The binder covered a largely helical surface of the exodeoxyribonuclease 7 small subunit from Chloroflexota, together with adjoining loop residues. This surface mixed glutamates, glutamines and a lysine with nonpolar patches of alanine and leucine.

Target sequence: MATQALDNLTFEEAYAQLETIVGKLEGSNLALDESLALFEQGQALAAYCQKLLEGAELRVTQLTGDTSGFQALDE

The binder was an antibody Fv with these starting heavy and light chains: VH: EVQLVESGGGLVQPGGSLRLSCAASGFTFSDYDMNWVRQAPGKGLEWVSWINKNGGATYYADSVKGRFTISRDNAKNSLSLQMNSLRDEDTAVYYCARLDFSRDYGDGDVWGQGTTVTVSS VL: DIQMTQSPSSVSASVGDRVTITCRASQGILSFLAWYQQKPGKAPKFLIYAASNLASGVPSRFSGSGSGTDFTLTISSLQPEDFATYYCLQDLWLRSTFGGGTKVEIK

The predicted pose of the binder on its target:
Amino acid sequence: MATQALDNLTFEEAYAQLETIVGKLEGSNLALDESLALFEQGQALAAYCQKLLEGAELRVTQLTGDTSGFQALDE
Amino acid sequence: EVQLVESGGGLVQPGGSLRLSCAASGFTFSDYDMNWVRQAPGKGLEWVSWINKNGGATYYADSVKGRFTISRDNAKNSLSLQMNSLRDEDTAVYYCARLDFSRDYGDGDVWGQGTTVTVSS
Amino acid sequence: DIQMTQSPSSVSASVGDRVTITCRASQGILSFLAWYQQKPGKAPKFLIYAASNLASGVPSRFSGSGSGTDFTLTISSLQPEDFATYYCLQDLWLRSTFGGGTKVEIK
């Protein structure tokens, strides 16, 4: 299992690492269990990216005082 | 043909600065992340820095963080390494490298021939 | 960072000998390990990717094995042109890390 800590990554770094993992899943001849482990790591990175986006949403809401505008950005 | 050609190496005093450049040709430079790797005389390979394909994210080895800055210009197919506050331990051959982590190794890794940086009184 | 420990640091062998080099990662890297050959004054040459796959043009006497944390490069019958230093590299995470190298010398 890939084990580097995710919480030190910026959104851009985490997204770049996610793109790398997707490329390996698409292009590599992996055993099934290795593919599943890599897929799980990709899911963890995706969740981390989502967590960072939710933090940005909160900051935007605090600056604007309104949550409705942020829902439009999510679409 | 795929090539990486480094330049800008030389002799510099401790505390000085130097800027390395790497010219890329024979492939779509903006599709690839890029790396600097160095090798001190008689020593092994040490990864130095990475920059993603659009320049939006960078990583540095702890030994150079805060002193070195990696950058790229995709319009000019060039990678750069600005080195400040140089120390004796920065003496090395510096390689520009395309280490392809995101694709099947059909494309393969690409290394330049290196440029030598000597930090000496 | 993931530490890559390579052993032995050097080996003396004769032409025709079987040479085995090991690389150990401090954390699991699945099969994402590359091997490189470097001769003095030259840039590293790509040998093996994904632990066990030969890069284009690499002679079949080279082979790689392992997954997780323990990896091996084997040269089945050492040739004169195989004098070099060999490095492993983890390439799962973007902050790449090299092993310390193994120098192969002819006895």
């Amino acid at each position: 299992m890939a084990t580097q800590a995710l919480d030190n990554l910026t959104f851009e770094e985490a997204y770049a690492q996610l793109e790398t993992i997707v490329g390996k899943l698409e292009g590599s001849n992996l055993a099934l269990d290795e593919s599943l482990a890599l897929f799980e790591q990709g899911q963890a990175l995706a969740a981390y990216c989502q967590k960072l986006l939710e933090g940005a949403e909160l900051r935007v809401t605090q600056l604007t005082g309104d949550t409705s505008g942020f829902q439009a950005l999510d679409e | 043909e795929v090539q990486l050609v480094e330049s800008g190496g030389g002799l510099v005093q401790p505390g000085g600065s130097l800027r390395l450049s790497c010219a890329a040709s024979g492939f779509t430079f903006s599709d690839y992340d890029m790396n600097w790797v160095r090798q001190a005389p008689g020593k092994g390979l040490e990864w130095v820095s990475w920059i993603n394909k659009n320049g939006g994210a960078t990583y540095y080895a702890d030994s150079v963080k805060g002193r070195f800055t990696i950058s790229r210009d995709n319009a000019k197919n060039s990678l750069s390494l600005q080195m400040n506050s140089l120390r004796d331990e920065d003496t090395a051959v510096y390689y520009c490298a395309r280490l392809d982590f995101s694709r099947d190794y059909g494309d393969g890794d690409v290394w330049g021939q290196g440029t030598t940086v000597t930090v000496s009184s | 960072d993931i530490q890559m420990t390579q052993s032995p640091s050097s080996v003396s062998a004769s032409v025709g000998d079987r040479v085995t080099i090991t690389c150990r990662a401090s954390q699991g890297i699945l099969s994402f390990l590359a091997w490189y050959q470097q001769k003095p004054g030259k840039a590293p040459k790509f040998l093996i990717y994904a632990a066990s796959n030969l890069a284009s043009g690499v002679p079949s006497r080279f082979s790689g094995s392992g997954s997780g944390t323990d990896f091996t490069l084997t040269i089945s019958s050492l040739q004169p042109e195989d004098f070099a230093t060999y490095y492993c590299l983890q390439d799962l995470w973007l902050r790449s890390t090299f092993g310390g190298g193994t120098k192969v010398e002819i006895k």

All structures were computed, and the effects on binding were estimated from them without experimental testing. Numbering is sequential along each chain. Binder residues are marked heavy or light, and all others belong to the target. Each design was built on and compared with the best one so far, called the template.

## Design 1: heavy 56 and 57

The first design had lysine in place of both heavy Gly56 and heavy Ala57, CDR-H2 residues that only grazed the target's Glu12. If tested, it would be expected to come out about level with the template. Heavy Lys57 formed a salt bridge with Glu19, while heavy Lys56 found no lasting partner. Other contacts came and went, including a loss of heavy Trp50 packing against Ala16, so the changes may have cancelled. Neither lysine was kept.

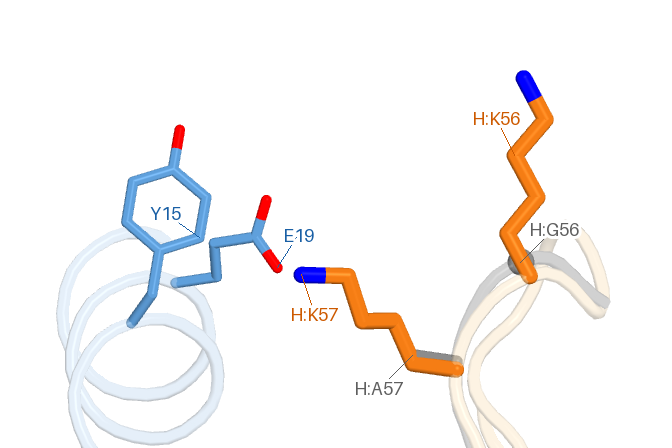
Lysines in place of heavy Gly56 and Ala57 near target Tyr15 and Glu19, with the old binder overlaid on the new pose (old side chains gray, new orange, target residues blue). Each close-up shows one of several predicted models, with close polar atoms joined by dashes; the description keeps to bonds found in a majority of the models.

## Design 2: heavy 102

Lysine was put in place of heavy Ser102, which lay at the edge of Gly23 and Lys24 in CDR-H3. The predicted affinity roughly equalled that of the template, which was retained. The lysine rested against Gly23 and heavy Tyr105 reached Asn29, but these added contacts brought no evident advantage.

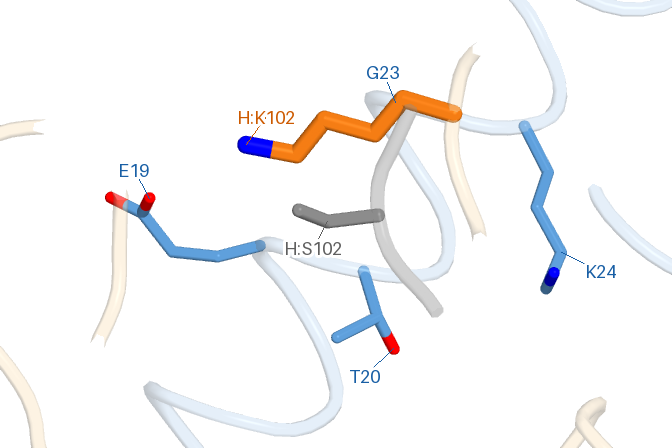
Lysine in place of heavy Ser102, with target Glu19, Thr20, Gly23 and Lys24.

## Design 3: heavy 101

This design had leucine in place of heavy Phe101, a CDR-H3 residue with a backbone hydrogen bond to Lys24. The substitution left modeled binding about as it was and was not adopted. The leucine made no stable contact, while light Leu30 gained one with Ala2. The aromatic ring apparently contributed little in this setting.

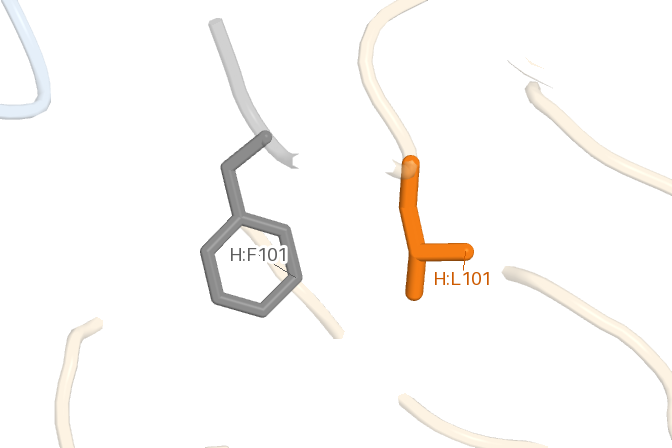
Leucine in place of heavy Phe101, with the old binder overlaid on the new pose and no target residue near enough to draw.

## Design 4: light 31 and 92

Histidine in place of light Ser31 (CDR-L1) was combined with tyrosine in place of light Leu92 (CDR-L3). The serine had brushed Glu34, and the leucine had lain against Ala2 and Lys24 with a backbone hydrogen bond to Gln17. With both in place, the binder was predicted to outbind the template, and it became the new template.

Light His31 hydrogen-bonded to Glu34, and light Tyr92 met Leu38 and made a backbone hydrogen bond to Lys24. CDR-H2 also gained packing against Tyr15, Ala16 and Thr20. A polar donor plausibly suited the glutamate and a broad ring the nonpolar Leu38, although this design could not separate their effects.

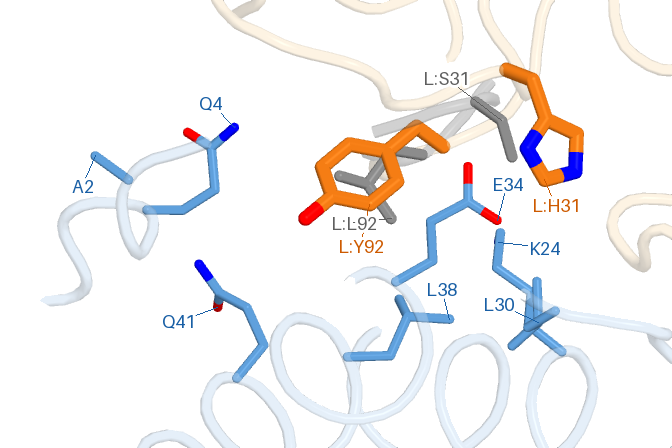
Histidine in place of light Ser31 and tyrosine in place of light Leu92, among target residues including Lys24, Glu34 and Leu38.

## Design 5: light 93 and 94

CDR-L3 received phenylalanine in place of light Trp93 and threonine in place of light Leu94. The tryptophan had spanned Gln4, Leu6, Gln17, Gln41 and Leu45, while the leucine had covered Ala16 and Thr20 and made a backbone hydrogen bond to Gln17. The computed interface was far worse than that of the template, and the pair was dropped.

Light Phe93 reached only Ile21 and Gln41, and light Thr94 touched Gln17 without the hydrogen bond. The smaller side chains probably left too much of this surface uncovered.

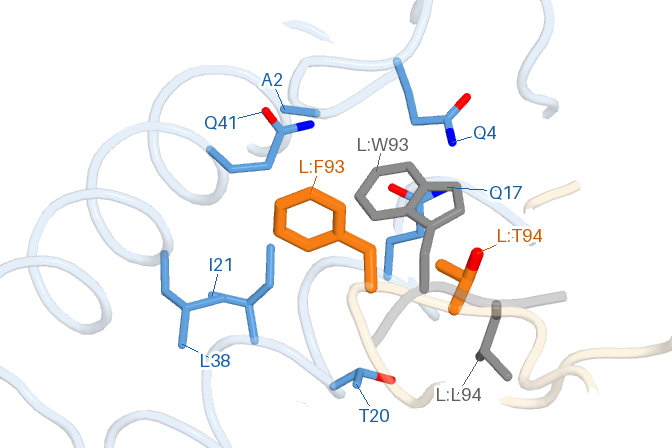
Phenylalanine in place of light Trp93 and threonine in place of light Leu94, among target residues including Gln17, Ile21 and Gln41.

## Design 6: heavy 101

Leucine in place of heavy Phe101 was tried on the current template, where the ring scarcely reached Lys24. It left the antibody a weaker predicted binder and was set aside. The leucine again had no stable partner, and the backbone hydrogen bond of light Tyr92 moved from Lys24 to Gln17. Heavy Tyr59 lost Ala16 and heavy Asp104 lost Gly27, suggesting an indirect cost through a shifted fit.

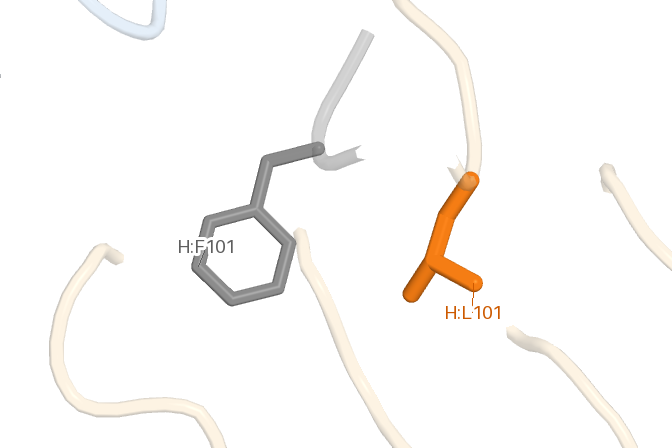
Leucine in place of heavy Phe101, with the earlier binder superimposed on the new pose and no target residue within drawing range.

## Design 7: heavy 101 and light 96

Leucine in place of heavy Phe101 was next paired with leucine in place of light Ser96. The phenylalanine had only skimmed Lys24, and the serine, in CDR-L3, had no regular target contact. In a binding test, this design would be expected to come out ahead of the template, and both substitutions were carried forward.

Heavy Leu101 now packed against Thr20 and made a backbone hydrogen bond to Lys24, while light Leu96 stayed off the target. Since design 6 differed only at light 96, that leucine made the difference here, perhaps by helping to position CDR-H3.

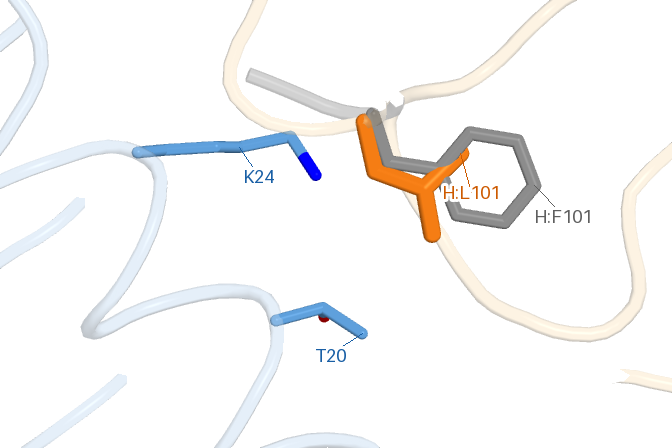
Leucine in place of heavy Phe101, with target Thr20 and Lys24.

## Design 8: heavy 52 and light 94

This design had leucine in place of heavy Asn52 (CDR-H2) and tyrosine in place of light Leu94. The asparagine had grazed Glu19, and the old leucine had covered Ala16 and Thr20. The predicted affinity trailed far behind that of the template, which stood.

Heavy Leu52 made no lasting contact. Light Tyr94 lay against Glu13, Ala16 and Gln17, while heavy Ala57 and heavy Tyr59 lost packing on the same stretch. The ring may have crowded CDR-H2, and leucine offered Glu19 no polar partner.

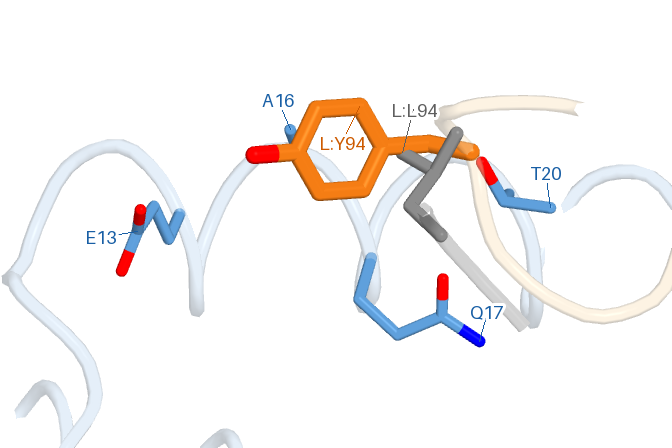
Tyrosine in place of light Leu94, with target Glu13, Ala16, Gln17 and Thr20.

## Design 9: heavy 104 and light 94

Asparagine in place of heavy Asp104, a CDR-H3 residue resting on Gly27, accompanied isoleucine in place of light Leu94, over Ala16 and Thr20. Together they weakened modeled binding and were discarded. Light Ile94 kept the leucine's contacts, but heavy Asn104 loosened from Gly27, and heavy-chain packing against Tyr15, Gln17 and Thr20 was lost. Isoleucine's different branching may have disturbed its neighbors, though either substitution could have been responsible.

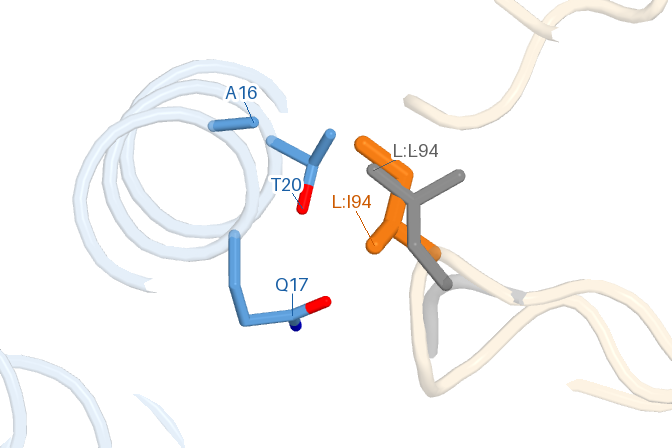
Isoleucine in place of light Leu94, with target Ala16, Gln17 and Thr20.

## Design 10: light 95

Proline was put in place of light Arg95, a CDR-L3 residue in marginal contact with Glu13 and Gln17. With proline there, the binder appeared in the model to outbind the template, and so replaced it. The proline had no steady contact with the target, so contacts did not explain the gain. Its ring may have stiffened the loop carrying light Trp93 and Leu94.

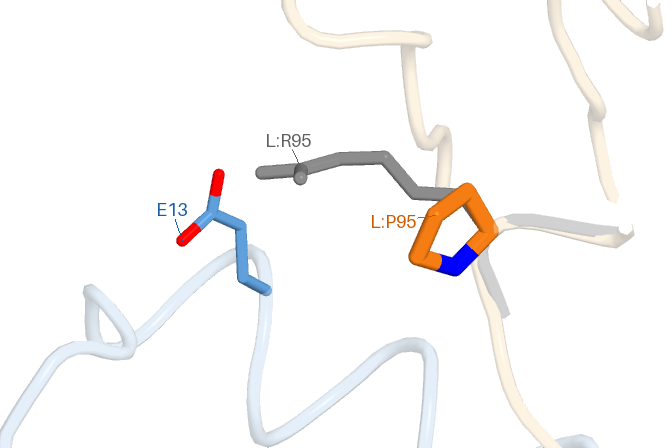
Proline in place of light Arg95, with target Glu13.

## Design 11: heavy 104 and light 91

Glycine in place of heavy Asp104 was combined with serine in place of light Asp91 (CDR-L3). The former aspartate had skimmed Gly27 and Ser28, and the latter had a backbone hydrogen bond to Lys24. The computed interface was about as good as that of the template, which was kept. Light Ser91 preserved the bond and heavy Gly104 still brushed Gly27, suggesting that neither negative charge was essential.

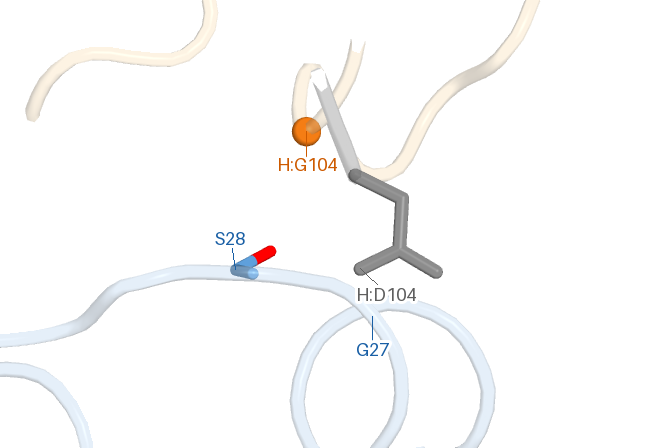
Glycine in place of heavy Asp104, with target Gly27 and Ser28.

## Design 12: heavy 104 and light 94

Glycine stood in place of both heavy Asp104, near Gly27 and Ser28, and light Leu94, which had covered Ala16, Gln17 and Thr20. This left a weaker binder by prediction, and the template remained. Light Gly94 retained the backbone hydrogen bond to Gln17 but none of the packing, and contacts elsewhere with Thr20, Lys24 and Leu38 were lost. Because heavy Gly104 had been tolerated in design 11, the missing leucine side chain was the likelier cause.

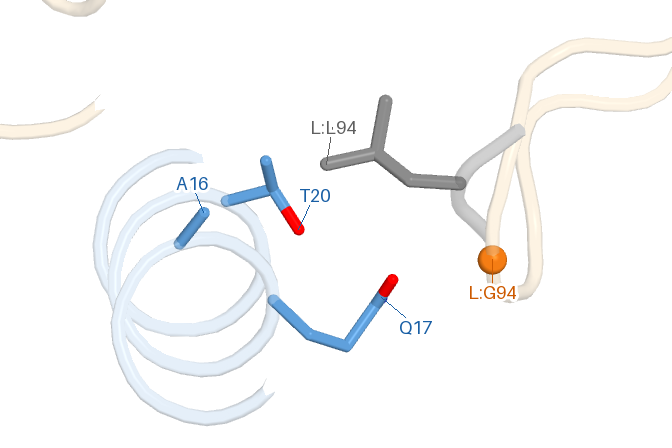
Glycine in place of light Leu94, with target Ala16, Gln17 and Thr20.

## Design 13: light 28

CDR-L1 received serine in place of light Gly28, which had no consistent target contact. If tested, the design would be expected to finish about level with the template. The serine likewise did not engage the target, as might be expected at a peripheral position, and was not kept.

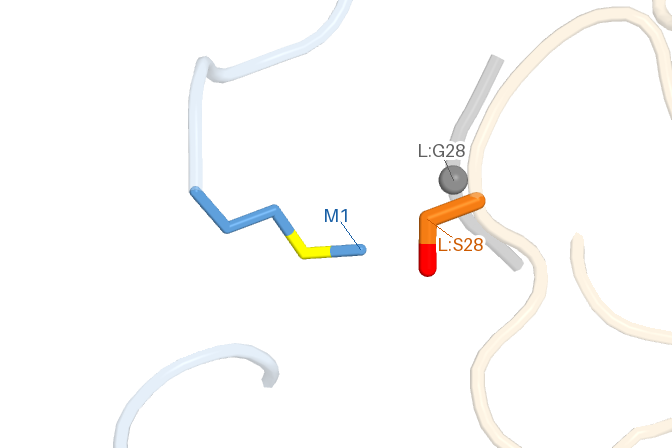
Serine in place of light Gly28, with target Met1.

## Design 14: heavy 50 and light 93

This design had tyrosine in place of heavy Trp50 (CDR-H2) and threonine in place of light Trp93. The heavy tryptophan had covered Ala16 and Thr20, and the light one Gln4, Leu6, Gln17, Gln41 and Leu45. Predicted affinity fell below that of the template, so both tryptophans stayed.

Heavy Tyr50 reached only Ala16, and light Thr93 offered just a hydrogen bond to Gln17. That bond probably could not replace the broad packing of an indole ring.

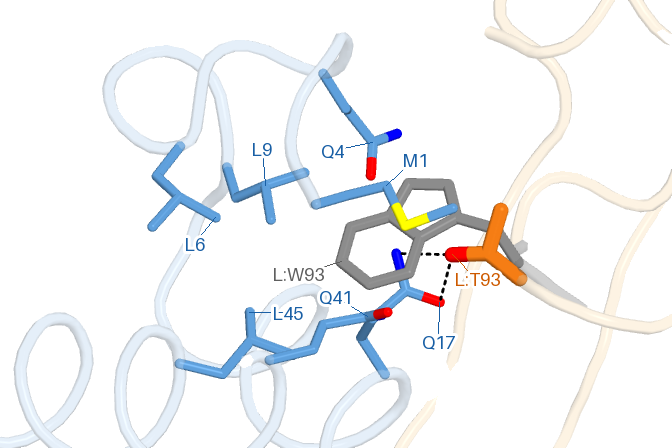
Threonine in place of light Trp93, among target residues including Gln4, Leu6, Gln17, Gln41 and Leu45.

## Design 15: heavy 52 and light 91

Tyrosine in place of heavy Asn52, by now hydrogen-bonded to Glu19, came with phenylalanine in place of light Asp91, which had a backbone bond to Lys24. Their modeled effect was to weaken binding, and neither was adopted. Heavy Tyr52 lay against Glu19 without the hydrogen bond, light Phe91 kept the bond to Lys24, and heavy Leu101 lost Thr20. The missing polar contact, the added bulk or both may have been to blame.

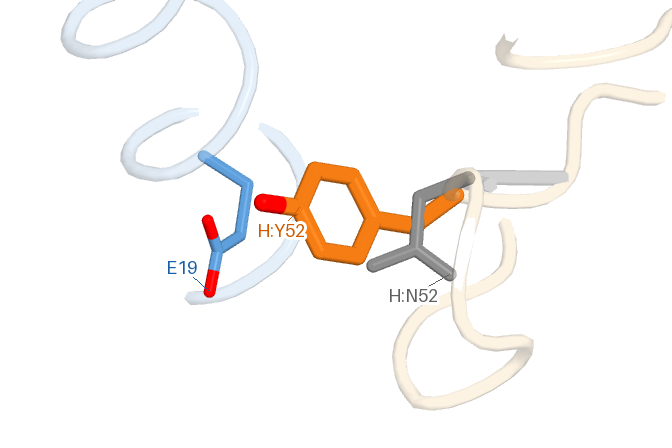
Tyrosine in place of heavy Asn52, with target Glu19.

## Design 16: heavy 105 and light 31

Arginine in place of heavy Tyr105 (CDR-H3) was paired with serine in place of light His31. The tyrosine had no stable target contact, whereas the histidine both touched and hydrogen-bonded to Glu34. With these in place, the binder was predicted to roughly match the template, which was unchanged.

The arginine found no partner, and light Ser31 held Glu34 through side-chain and backbone hydrogen bonds. Serine thus seemed sufficient, hinting that light Tyr92 had mattered more in design 4.

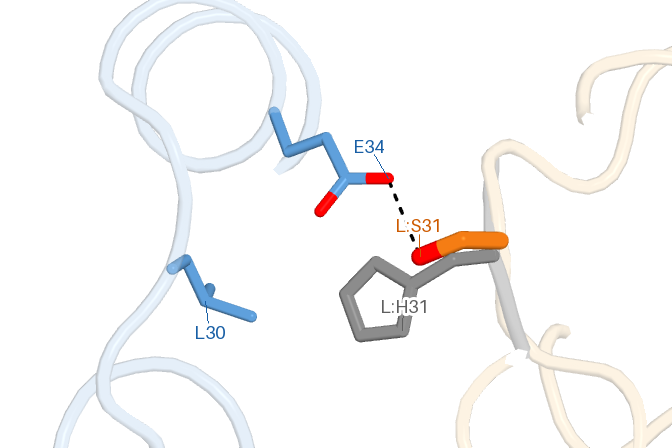
Serine in place of light His31, with target Leu30 and Glu34.

## Design 17: light 91 and 94

Tyrosine was put in place of both light Asp91, bonded to Lys24, and light Leu94, seated on Ala16, Gln17 and Thr20. The modeled interface was worse than that of the template, and the pair was dropped. Both backbone hydrogen bonds survived, but light Tyr94 packed only against Thr20, which heavy Leu101 no longer reached. The rings may have been too bulky for this part of the interface.

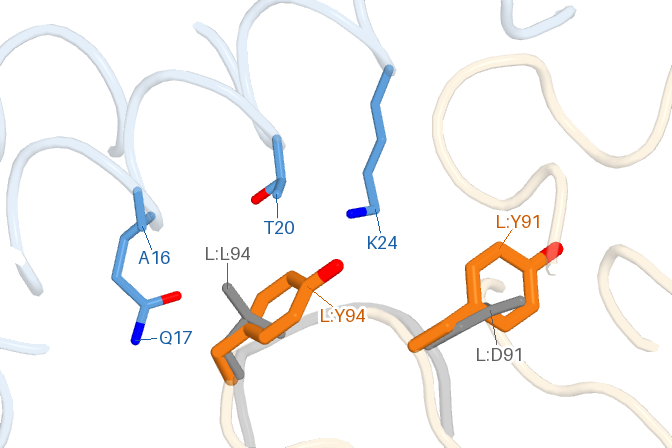
Tyrosines in place of light Asp91 and Leu94, with target Ala16, Gln17, Thr20 and Lys24.

## Design 18: heavy 105

Arginine in place of heavy Tyr105, which had no lasting hold on the target, was tried alone. It left an about equally good predicted binder and was not carried forward. The arginine also made no steady contact, suggesting that its charge was poorly placed to use the target's glutamates.

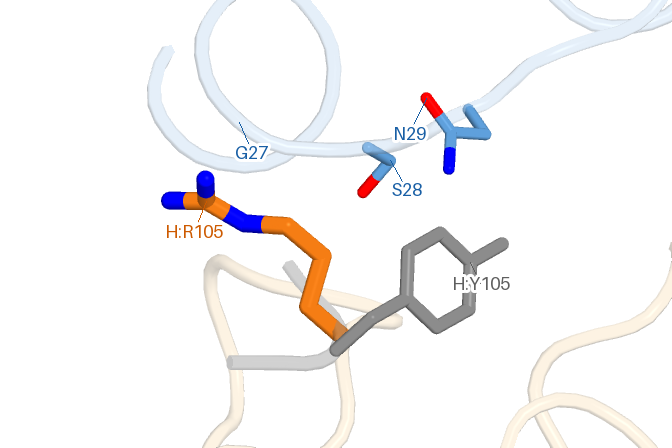
Arginine in place of heavy Tyr105, with target Gly27, Ser28 and Asn29.

## What the predictions favored

Design 10 was the best overall, combining heavy Leu101 with light His31, Tyr92, Pro95 and Leu96. It was predicted to bind far better than the starting antibody, with moderate confidence in the modeled interface.

Its sequence was: VH: EVQLVESGGGLVQPGGSLRLSCAASGFTFSDYDMNWVRQAPGKGLEWVSWINKNGGATYYADSVKGRFTISRDNAKNSLSLQMNSLRDEDTAVYYCARLDLSRDYGDGDVWGQGTTVTVSS VL: DIQMTQSPSSVSASVGDRVTITCRASQGILHFLAWYQQKPGKAPKFLIYAASNLASGVPSRFSGSGSGTDFTLTISSLQPEDFATYYCLQDYWLPLTFGGGTKVEIK

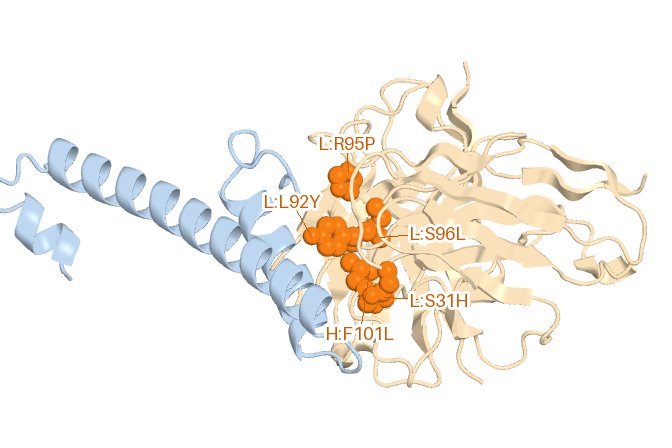
The whole final complex, with the target pale blue, the binder pale orange and side chains that differ from the start as orange spheres.

The predictions favored an interface centered on CDR-L3: tyrosine at light 92 against Leu38, tryptophan at light 93 across the glutamine and leucine patch, and leucine at light 94 over Ala16, Gln17 and Thr20. Proline at light 95 and leucine at light 96 helped without steady target contact, possibly by shaping the loops. Leucine at heavy 101 reached Thr20 only with light Leu96 present. Around this core, heavy Trp50 and Tyr59 and light Leu30 and Phe32 supplied packing, while hydrogen-bonding side chains at heavy 52 and light 31 met Glu19 and Glu34.

The predictions argued against shrinking light Trp93, replacing light Leu94, or adding bulk at heavy 52 or light 91, although each was tried only alongside another substitution. Extra positive charge on the heavy loops brought no predicted gain. Overall, the models favored closely fitted aromatic and aliphatic side chains at the center of the site, with neutral polar partners for the glutamates at its edge.